# Mutating a minibinder against a cyanobacterial RNA-binding protein

Target, an RNA-binding protein from Cyanobacteriota (possibly a single domain of it): MTSDTKLQRGQQWLEKLMKLSGLPSKVDARGNGDGYWLTIDASELTPEQISTTIGANGRVLDSIQYLANSILNIGKSDEEQAAYTVELNGYRLERQEELRERARQIAEQVRSSGEEREIASLSSAERRQMHTFLKEDGDLETFSQGQEPNRHLVVRLRG

Starting minibinder, 84 residues: MSRRSRKKLREAIRLMQPFFREDVRDYNREDRERALKRIERAKKLAREFLEETEGDPEVPEHVREMARIMLRFLDALAEEIRRQ

Computed backbone of the complex, before any changes:
């Protein structure tokens, strides 16, 4: 299965989902180094429709993405599978920027105080992303503690 | 999440797959009847998944929200089929 076919399948799937959900929107499908990106065209949606499709903390957009990866890959061989990302209105990029800035702030706090910090209320994916950001400088270590939904990230100076 | 709940969600997803490949406007009467039965089976499984996993801290909320989206999609699809 070609990259072009995987893009077309994702695009068509998401456009059909949006249409039947009462949100007629085009989908731009593009491949990149991280997989296949399906971007819902926000210009056809009202601000309320955009907010609803993203949901609190991106929950709805994440759900749409999970469904895409479940439906489009079920029964496919490893070569035929594709990793899809669903984007709307720059949400994923803005969220990444927010987490990066939060990581920067927490790193500064840990460095200046010498005391460890705990970060709660992050999803598993967000904890992984924060770990990546905080690891960049080499002077910090991070690890997760606790059980969901109370699992949190601990950040401290590397000994 | 329990093995039983995972199987229900997976089966509901499997039941939905053809509707993204097929054009329901091409269905004859027999196709429409089979599709509506298939839709009801998928909805039942998704509802059972939601009932069984309510309050379960090991089931991520975005997975439960996915099941709700599946139900809304299936309702819309059934309505489209019935209009024909």
């Amino acid at each position: 299965m070609t990259s072009d076919t995987k893009l077309q399948r994702g695009q068509q799937w998401l456009e059909k989902l949006m249409k039947l959900s009462g949100l007629p929107s085009k989908v731009d499908a593009r491949g990149n180094g991280d997989g296949y990106w399906l971007t819902i065209d926000a210009s056809e949606l009202t601000p309320e429709q955009i907010s609803t499709t993203i949901g609190a903390n991106g929950r709805v957009l994440d759900s749409i993405q999970y469904l895409a990866n479940s439906i489009l890959n079920i029964g496919k061989s490893d070569e035929e599978q594709a990793a899809y990302t669903v984007e709307l209105n720059g949400y994923r990029l803005e969220r990444q920027e927010e987490l990066r800035e939060r990581a920067r702030q927490i790193a500064e706090q840990v460095r200046s105080s010498g005391e460890e910090r705990e970060i709660a209320s992050l999803s598993s994916a967000e904890r992984r992303q924060m770990h990546t950001f905080l690891k960049e400088d080499g002077d910090l270590e991070t690890f997760s503690q606790g059980q969901e939904p109370n699992r949190h990230l601990v950040v401290r100076l590397r000994g | 999440m329990s093995r039983r709940s995972r199987k229900k969600l997976r089966e509901a997803i499997r039941l939905m797959q053809p509707f993204f490949r097929e054009d329901v406007r091409d269905y004859n009467r027999e196709d429409r009847e089979r599709a509506l039965k298939r839709i009801e089976r998928a909805k039942k499984l998704a509802r059972e998944f939601l009932e069984e996993t309510e309050g379960d801290p090991e089931v991520p909320e975005h997975v439960r929200e996915m099941a709700r989206i599946m139900l809304r999609f299936l309702d819309a699809l059934a309505e489209e089929i019935r209009r024909q």

The site on the target was largely helical. Trp13, Lys16, Leu17 and Leu20 formed one part, and Arg59, Val60, Asp62, Ser63, Ile64, Tyr66, Leu67, Ser70 and Ile71 another, with Ile74 in an adjoining loop. The binder met this surface with helix 1, the loop after it, and helix 3.

All structures and binding effects described here were computed, not measured in a laboratory. Each candidate was built on the template, meaning the best design up to that point, and compared with it. Mutations always refer to the binder.

## F19W

F19W, in helix 1, was predicted to be deleterious. Phe19 had made a backbone hydrogen bond to the target's Lys16, and with tryptophan the binder could not be placed reliably. Either residue can offer that backbone bond, so the larger ring may have disturbed the binder's local structure.

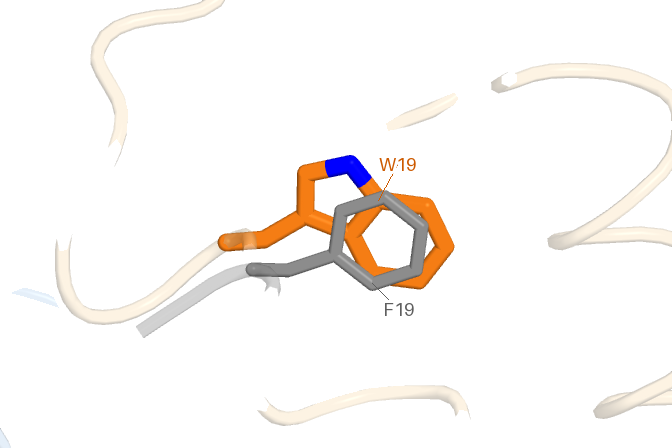
F19W, with the old side chain in gray and the new one in orange; target residues, blue in these close-ups, are too distant to appear here. The close-ups each come from a single predicted structure, whose polar contacts are dashed; a bond that most other predictions lack is treated as absent in the text.

## A12L

The predicted effect of A12L was neutral. Neither residue at this helix 1 position kept steady contact with the target. Elsewhere, gains such as binder Leu9 reaching target Tyr66 came with losses such as binder Ala76 leaving target Leu20. The mutation was not kept.

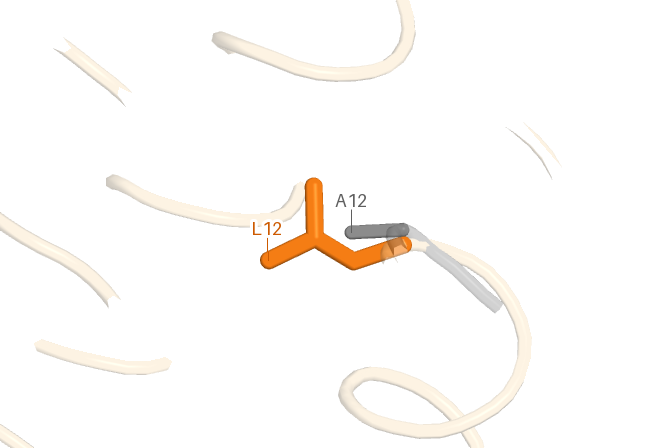
A12L, with no target residue near enough to be drawn.

## F20R

Computed binding went down with F20R. Phe20 of helix 1 had rested against the target's Trp13 and Ile71, whereas arginine left the binding mode uncertain. A charged, flexible side chain was probably a poor substitute for an aromatic ring between these hydrophobic partners.

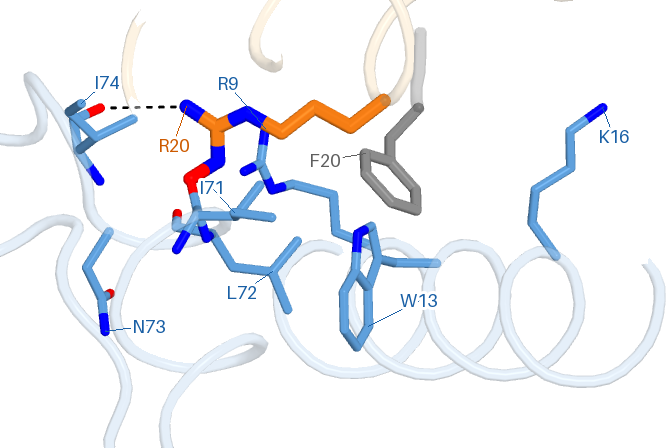
F20R among target residues including Trp13, Lys16 and Ile71.

## E65H

E65H, in helix 3, was predicted to be tolerated, with no real gain. Histidine retained the glutamate's contacts with target Val60 and Ser63 but lost Arg59, suggesting that an acid near that arginine added little. The template kept Glu65.

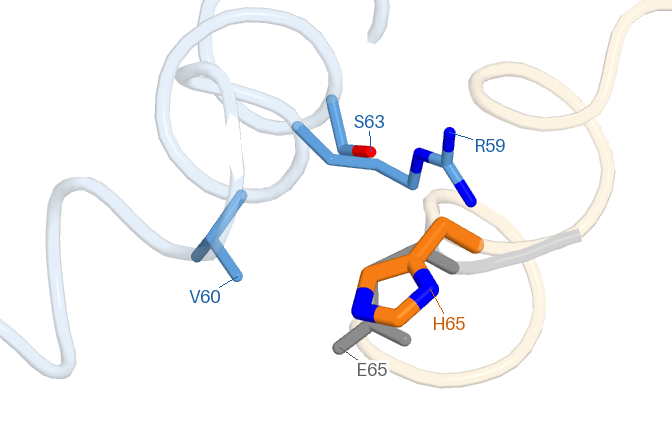
E65H beside target Arg59, Val60 and Ser63.

## L77V

L77V was predicted to be beneficial and became the template. Leucine and valine alike only grazed the target's Leu20 from helix 3. Elsewhere, binder Phe20 gained contact with target Leu17, while binder Gln17 lost its hydrogen bond to the backbone of target Ile74. The smaller side chain may have let the helices settle differently, but its own contacts did not explain the gain.

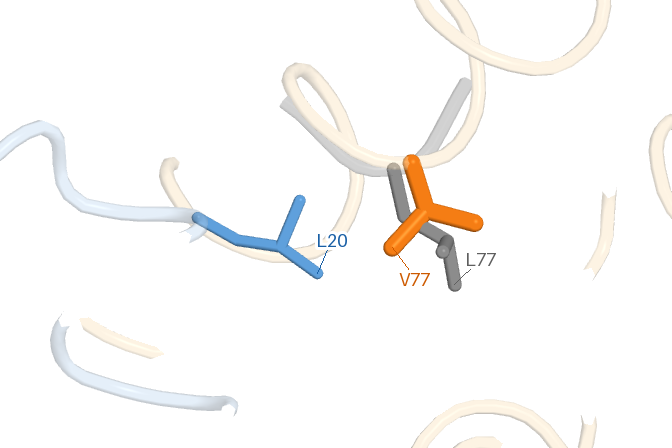
L77V near target Leu20.

## H62P

Computed binding fell sharply with H62P. His62 of helix 3 had lain against the target's Asp62 and Tyr66 and made a backbone hydrogen bond to Ser63. Proline kept that bond and the aspartate contact but lost the tyrosine. Binder Glu65 also lost target Val60, and binder Met66 lost Ser63, suggesting that proline's rigid backbone shifted this stretch of helix.

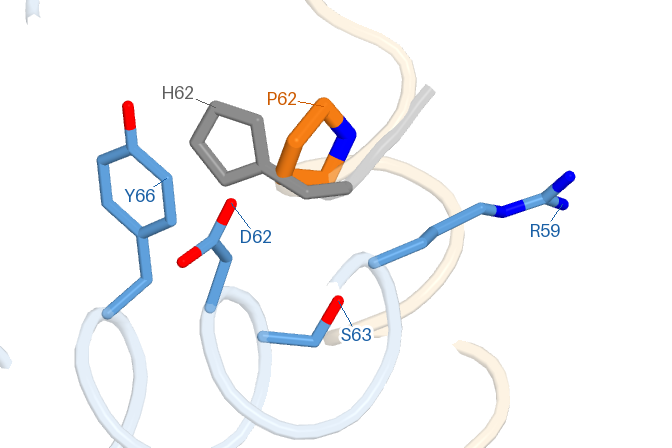
H62P with target Arg59, Asp62, Ser63 and Tyr66.

## E61D

Shortening an acid in helix 3, E61D, was predicted to be harmless but no improvement. Aspartate touched the target's Arg59 as glutamate had, with the same charge. The template stayed as it was.

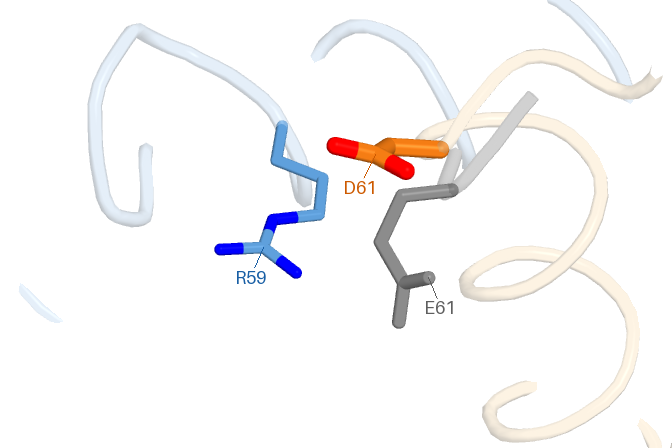
E61D next to target Arg59.

## R14S

R14S left computed binding about level and was not adopted. Arg14 of helix 1 had leaned on the target's Ile74, which serine hardly reached. That contact with the target's loop appeared dispensable.

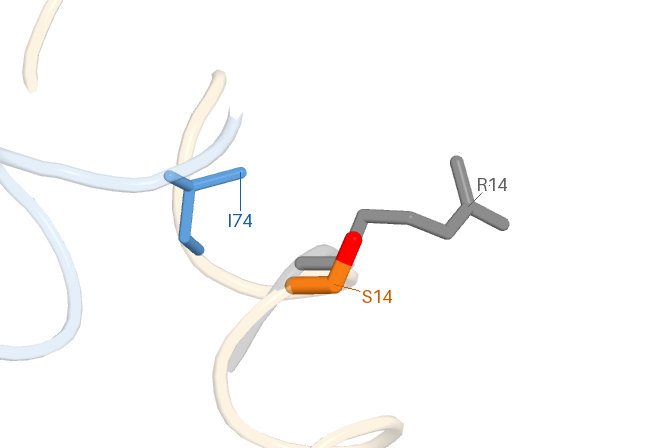
R14S near target Ile74.

## E65Y

E65Y was predicted to be neutral, so Glu65 remained. Like histidine, tyrosine held on to target Val60 and Ser63 and gave up Arg59. The position seemed to accept an acid or a ring equally well.

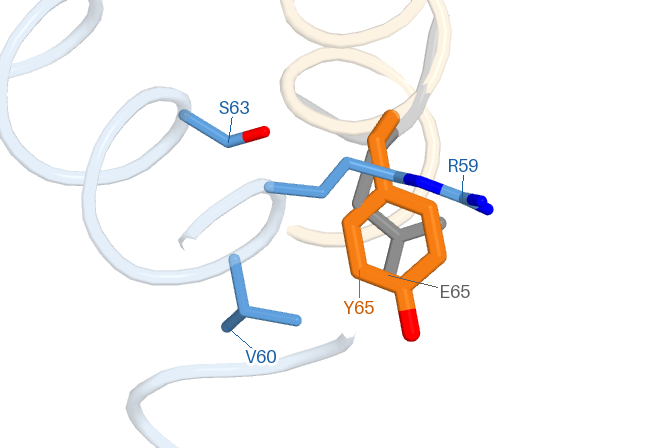
E65Y alongside target Arg59, Val60 and Ser63.

## I13Y

The predicted effect of I13Y was strongly negative. Ile13 of helix 1 had fitted against the target's Ser70 and Ile71, and the tyrosine candidate had no dependable placement on the target. A long, rigid ring with a polar tip was probably too much for this space.

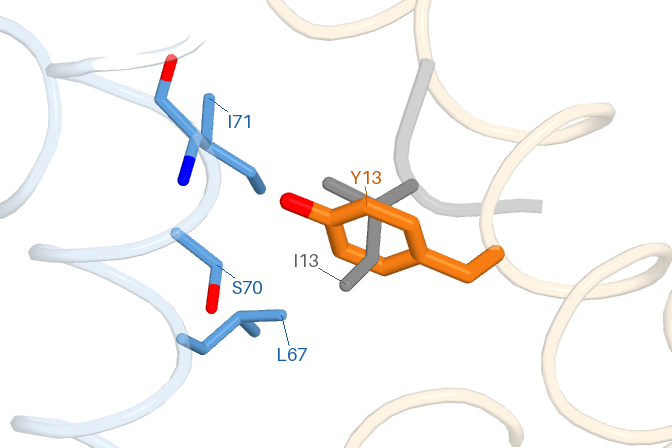
I13Y facing target Leu67, Ser70 and Ile71.

## M66Q

M66Q was predicted to be highly damaging. Met66 of helix 3 had sat against the target's Ser63, Tyr66 and Leu67, and glutamine gave no trustworthy model of the complex. The side chains are similar in length, which pointed to the cost of burying a polar amide against a mostly nonpolar patch.

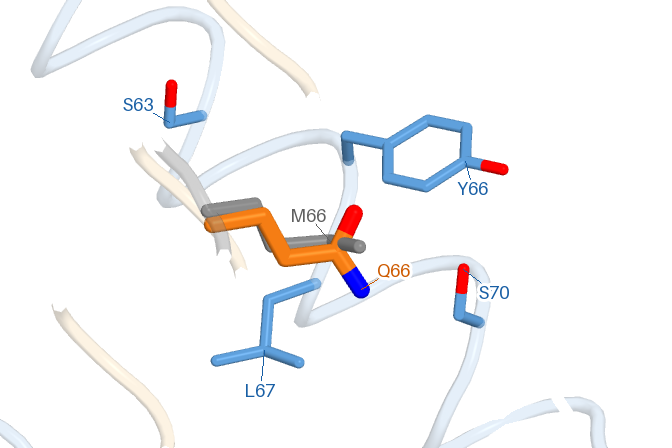
M66Q with target Ser63, Tyr66, Leu67 and Ser70.

## D23G

Computed binding dropped steeply with D23G, in the loop after helix 1. Aspartate and glycine both only brushed the target's Lys16, but the neighboring binder residue Glu22 lost its backbone hydrogen bond to that lysine. Glycine may have loosened the loop, and it also removed a negative charge near the lysine.

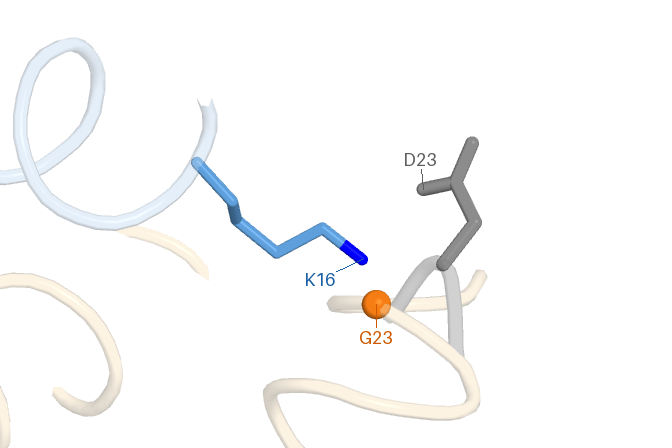
D23G near target Lys16.

## M66H

M66H was predicted to be very harmful. In place of methionine's contacts with target Ser63, Tyr66 and Leu67, histidine left the binder without a well-defined position. As with glutamine, a sizeable polar group appeared unsuited to this patch.

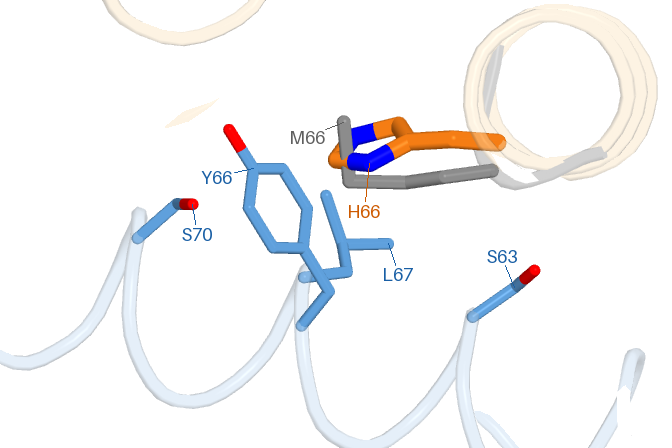
M66H set against target Ser63, Tyr66, Leu67 and Ser70.

## R10M

R10M made no appreciable difference to computed binding and was not kept. Methionine made fuller contact with the target's Ile74 than Arg10 had from helix 1. As at position 14, the extent of contact with Ile74 seemed to matter little.

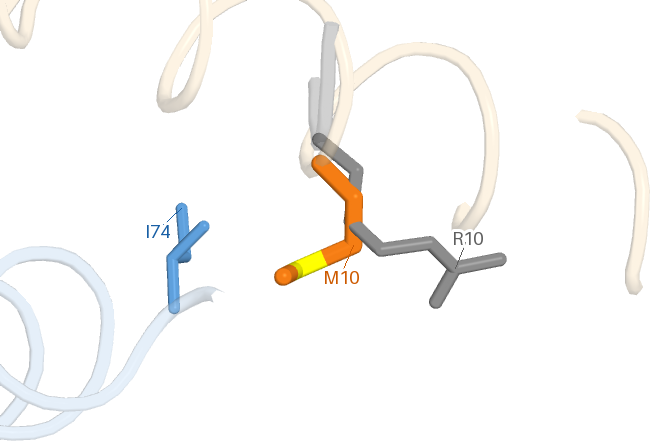
R10M beside target Ile74.

## M66I

The predicted effect of M66I was negative. Isoleucine kept target Ser63 and Tyr66 but lost Leu67. Among other shifts, binder His62 came away from target Asp62 and Tyr66, and binder Arg25 moved close to the like-charged target Lys19. Being nonpolar was apparently not enough: isoleucine branches next to the backbone, and that bulk may have unseated helix 3.

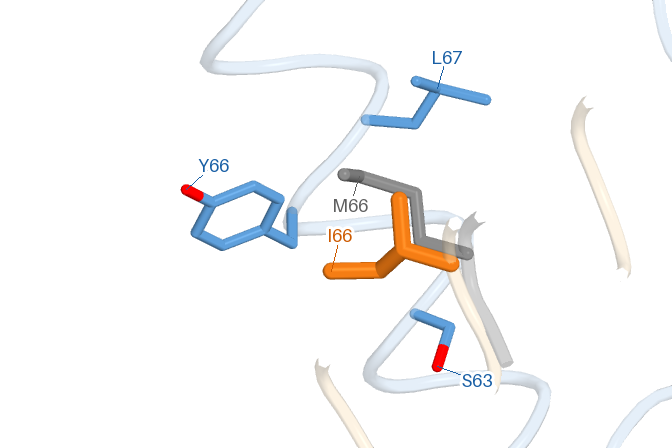
M66I with target Ser63, Tyr66 and Leu67.

## F20P

F20P was predicted to be severely deleterious. In this template Phe20 touched the target's Trp13, Leu17 and Ile71, and with proline no convincing complex emerged. Proline removed the ring serving those residues and probably distorted the end of helix 1 too.

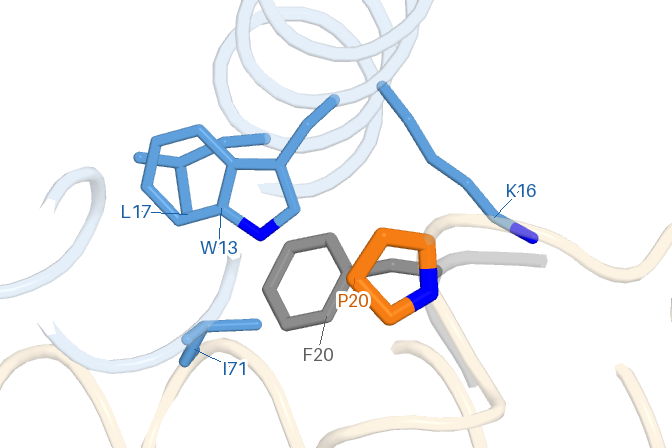
F20P among target Trp13, Lys16, Leu17 and Ile71.

## I13L

Computed binding went up with I13L, which joined L77V in the template. Leucine kept isoleucine's contacts with target Ser70 and Ile71, while binder Met16 newly reached Ile71 and binder Ile69 reached Ser63. Leucine offers the same nonpolar volume, branched farther from the backbone, and may have seated the helix better without tyrosine's bulk.

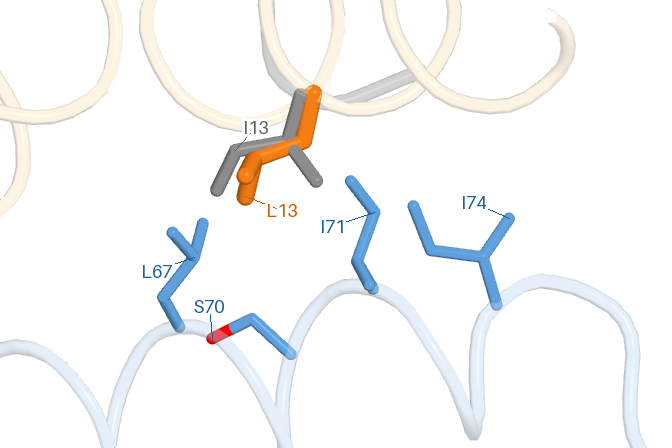
I13L facing target Leu67, Ser70, Ile71 and Ile74.

## M66A

M66A was predicted to be advantageous and was carried forward. In the current template Met66 touched target Tyr66 and Leu67; alanine touched both, and Ser63 as well. Binder Leu9 gained target Tyr66 and binder Ile69 gained Leu67, although binder His62 lost Tyr66. A small, nonpolar, helix-favoring residue probably allowed a closer approach, avoiding both the polarity of glutamine and histidine and the branching of isoleucine. Alanine was tested only with Leu13 present, unlike those three.

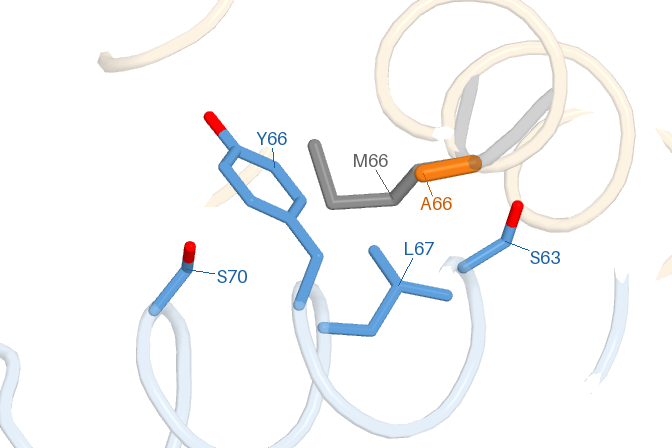
M66A with target Ser63, Tyr66, Leu67 and Ser70.

## Final design: L77V, I13L and M66A

The best design combined these three mutations. Its computed binding was far above that of the starting design, and its interface was modelled with confidence.

Final sequence: MSRRSRKKLREALRLMQPFFREDVRDYNREDRERALKRIERAKKLAREFLEETEGDPEVPEHVREAARIMLRFLDAVAEEIRRQ

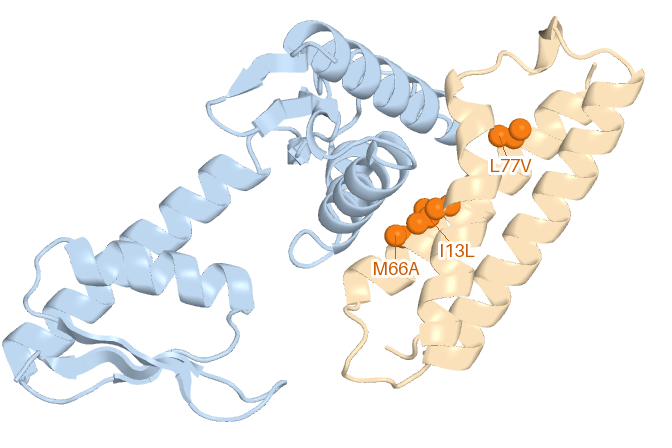
The final complex, with the target in pale blue, the binder in pale orange and the mutated side chains as orange spheres.

## What the target wants from a binder

The predictions favored well-fitted nonpolar side chains at the center of the interface. These were an aromatic Phe20 against target Trp13, Leu17 and Ile71, a leucine at 13 against Ser70 and Ile71, and a small alanine at 66 against Ser63, Tyr66 and Leu67. Valine was preferred to leucine at 77, on the fringe near target Leu20. Binder Met70 on target Leu67 and binder Phe73 on target Leu17 and Leu20 extended the nonpolar surface, but were never varied.

The predictions also favored keeping the binder's Phe19, His62 and Asp23, probably in part to preserve the backbone shape near target Lys16 and Ser63. Binder positions 10, 12, 14, 61 and 65 accepted the substitutions tried without benefiting from them. The changes to avoid were arginine at 20, proline at 20 or 62, glycine at 23, larger rings at 13 or 19, and polar or branched side chains at 66.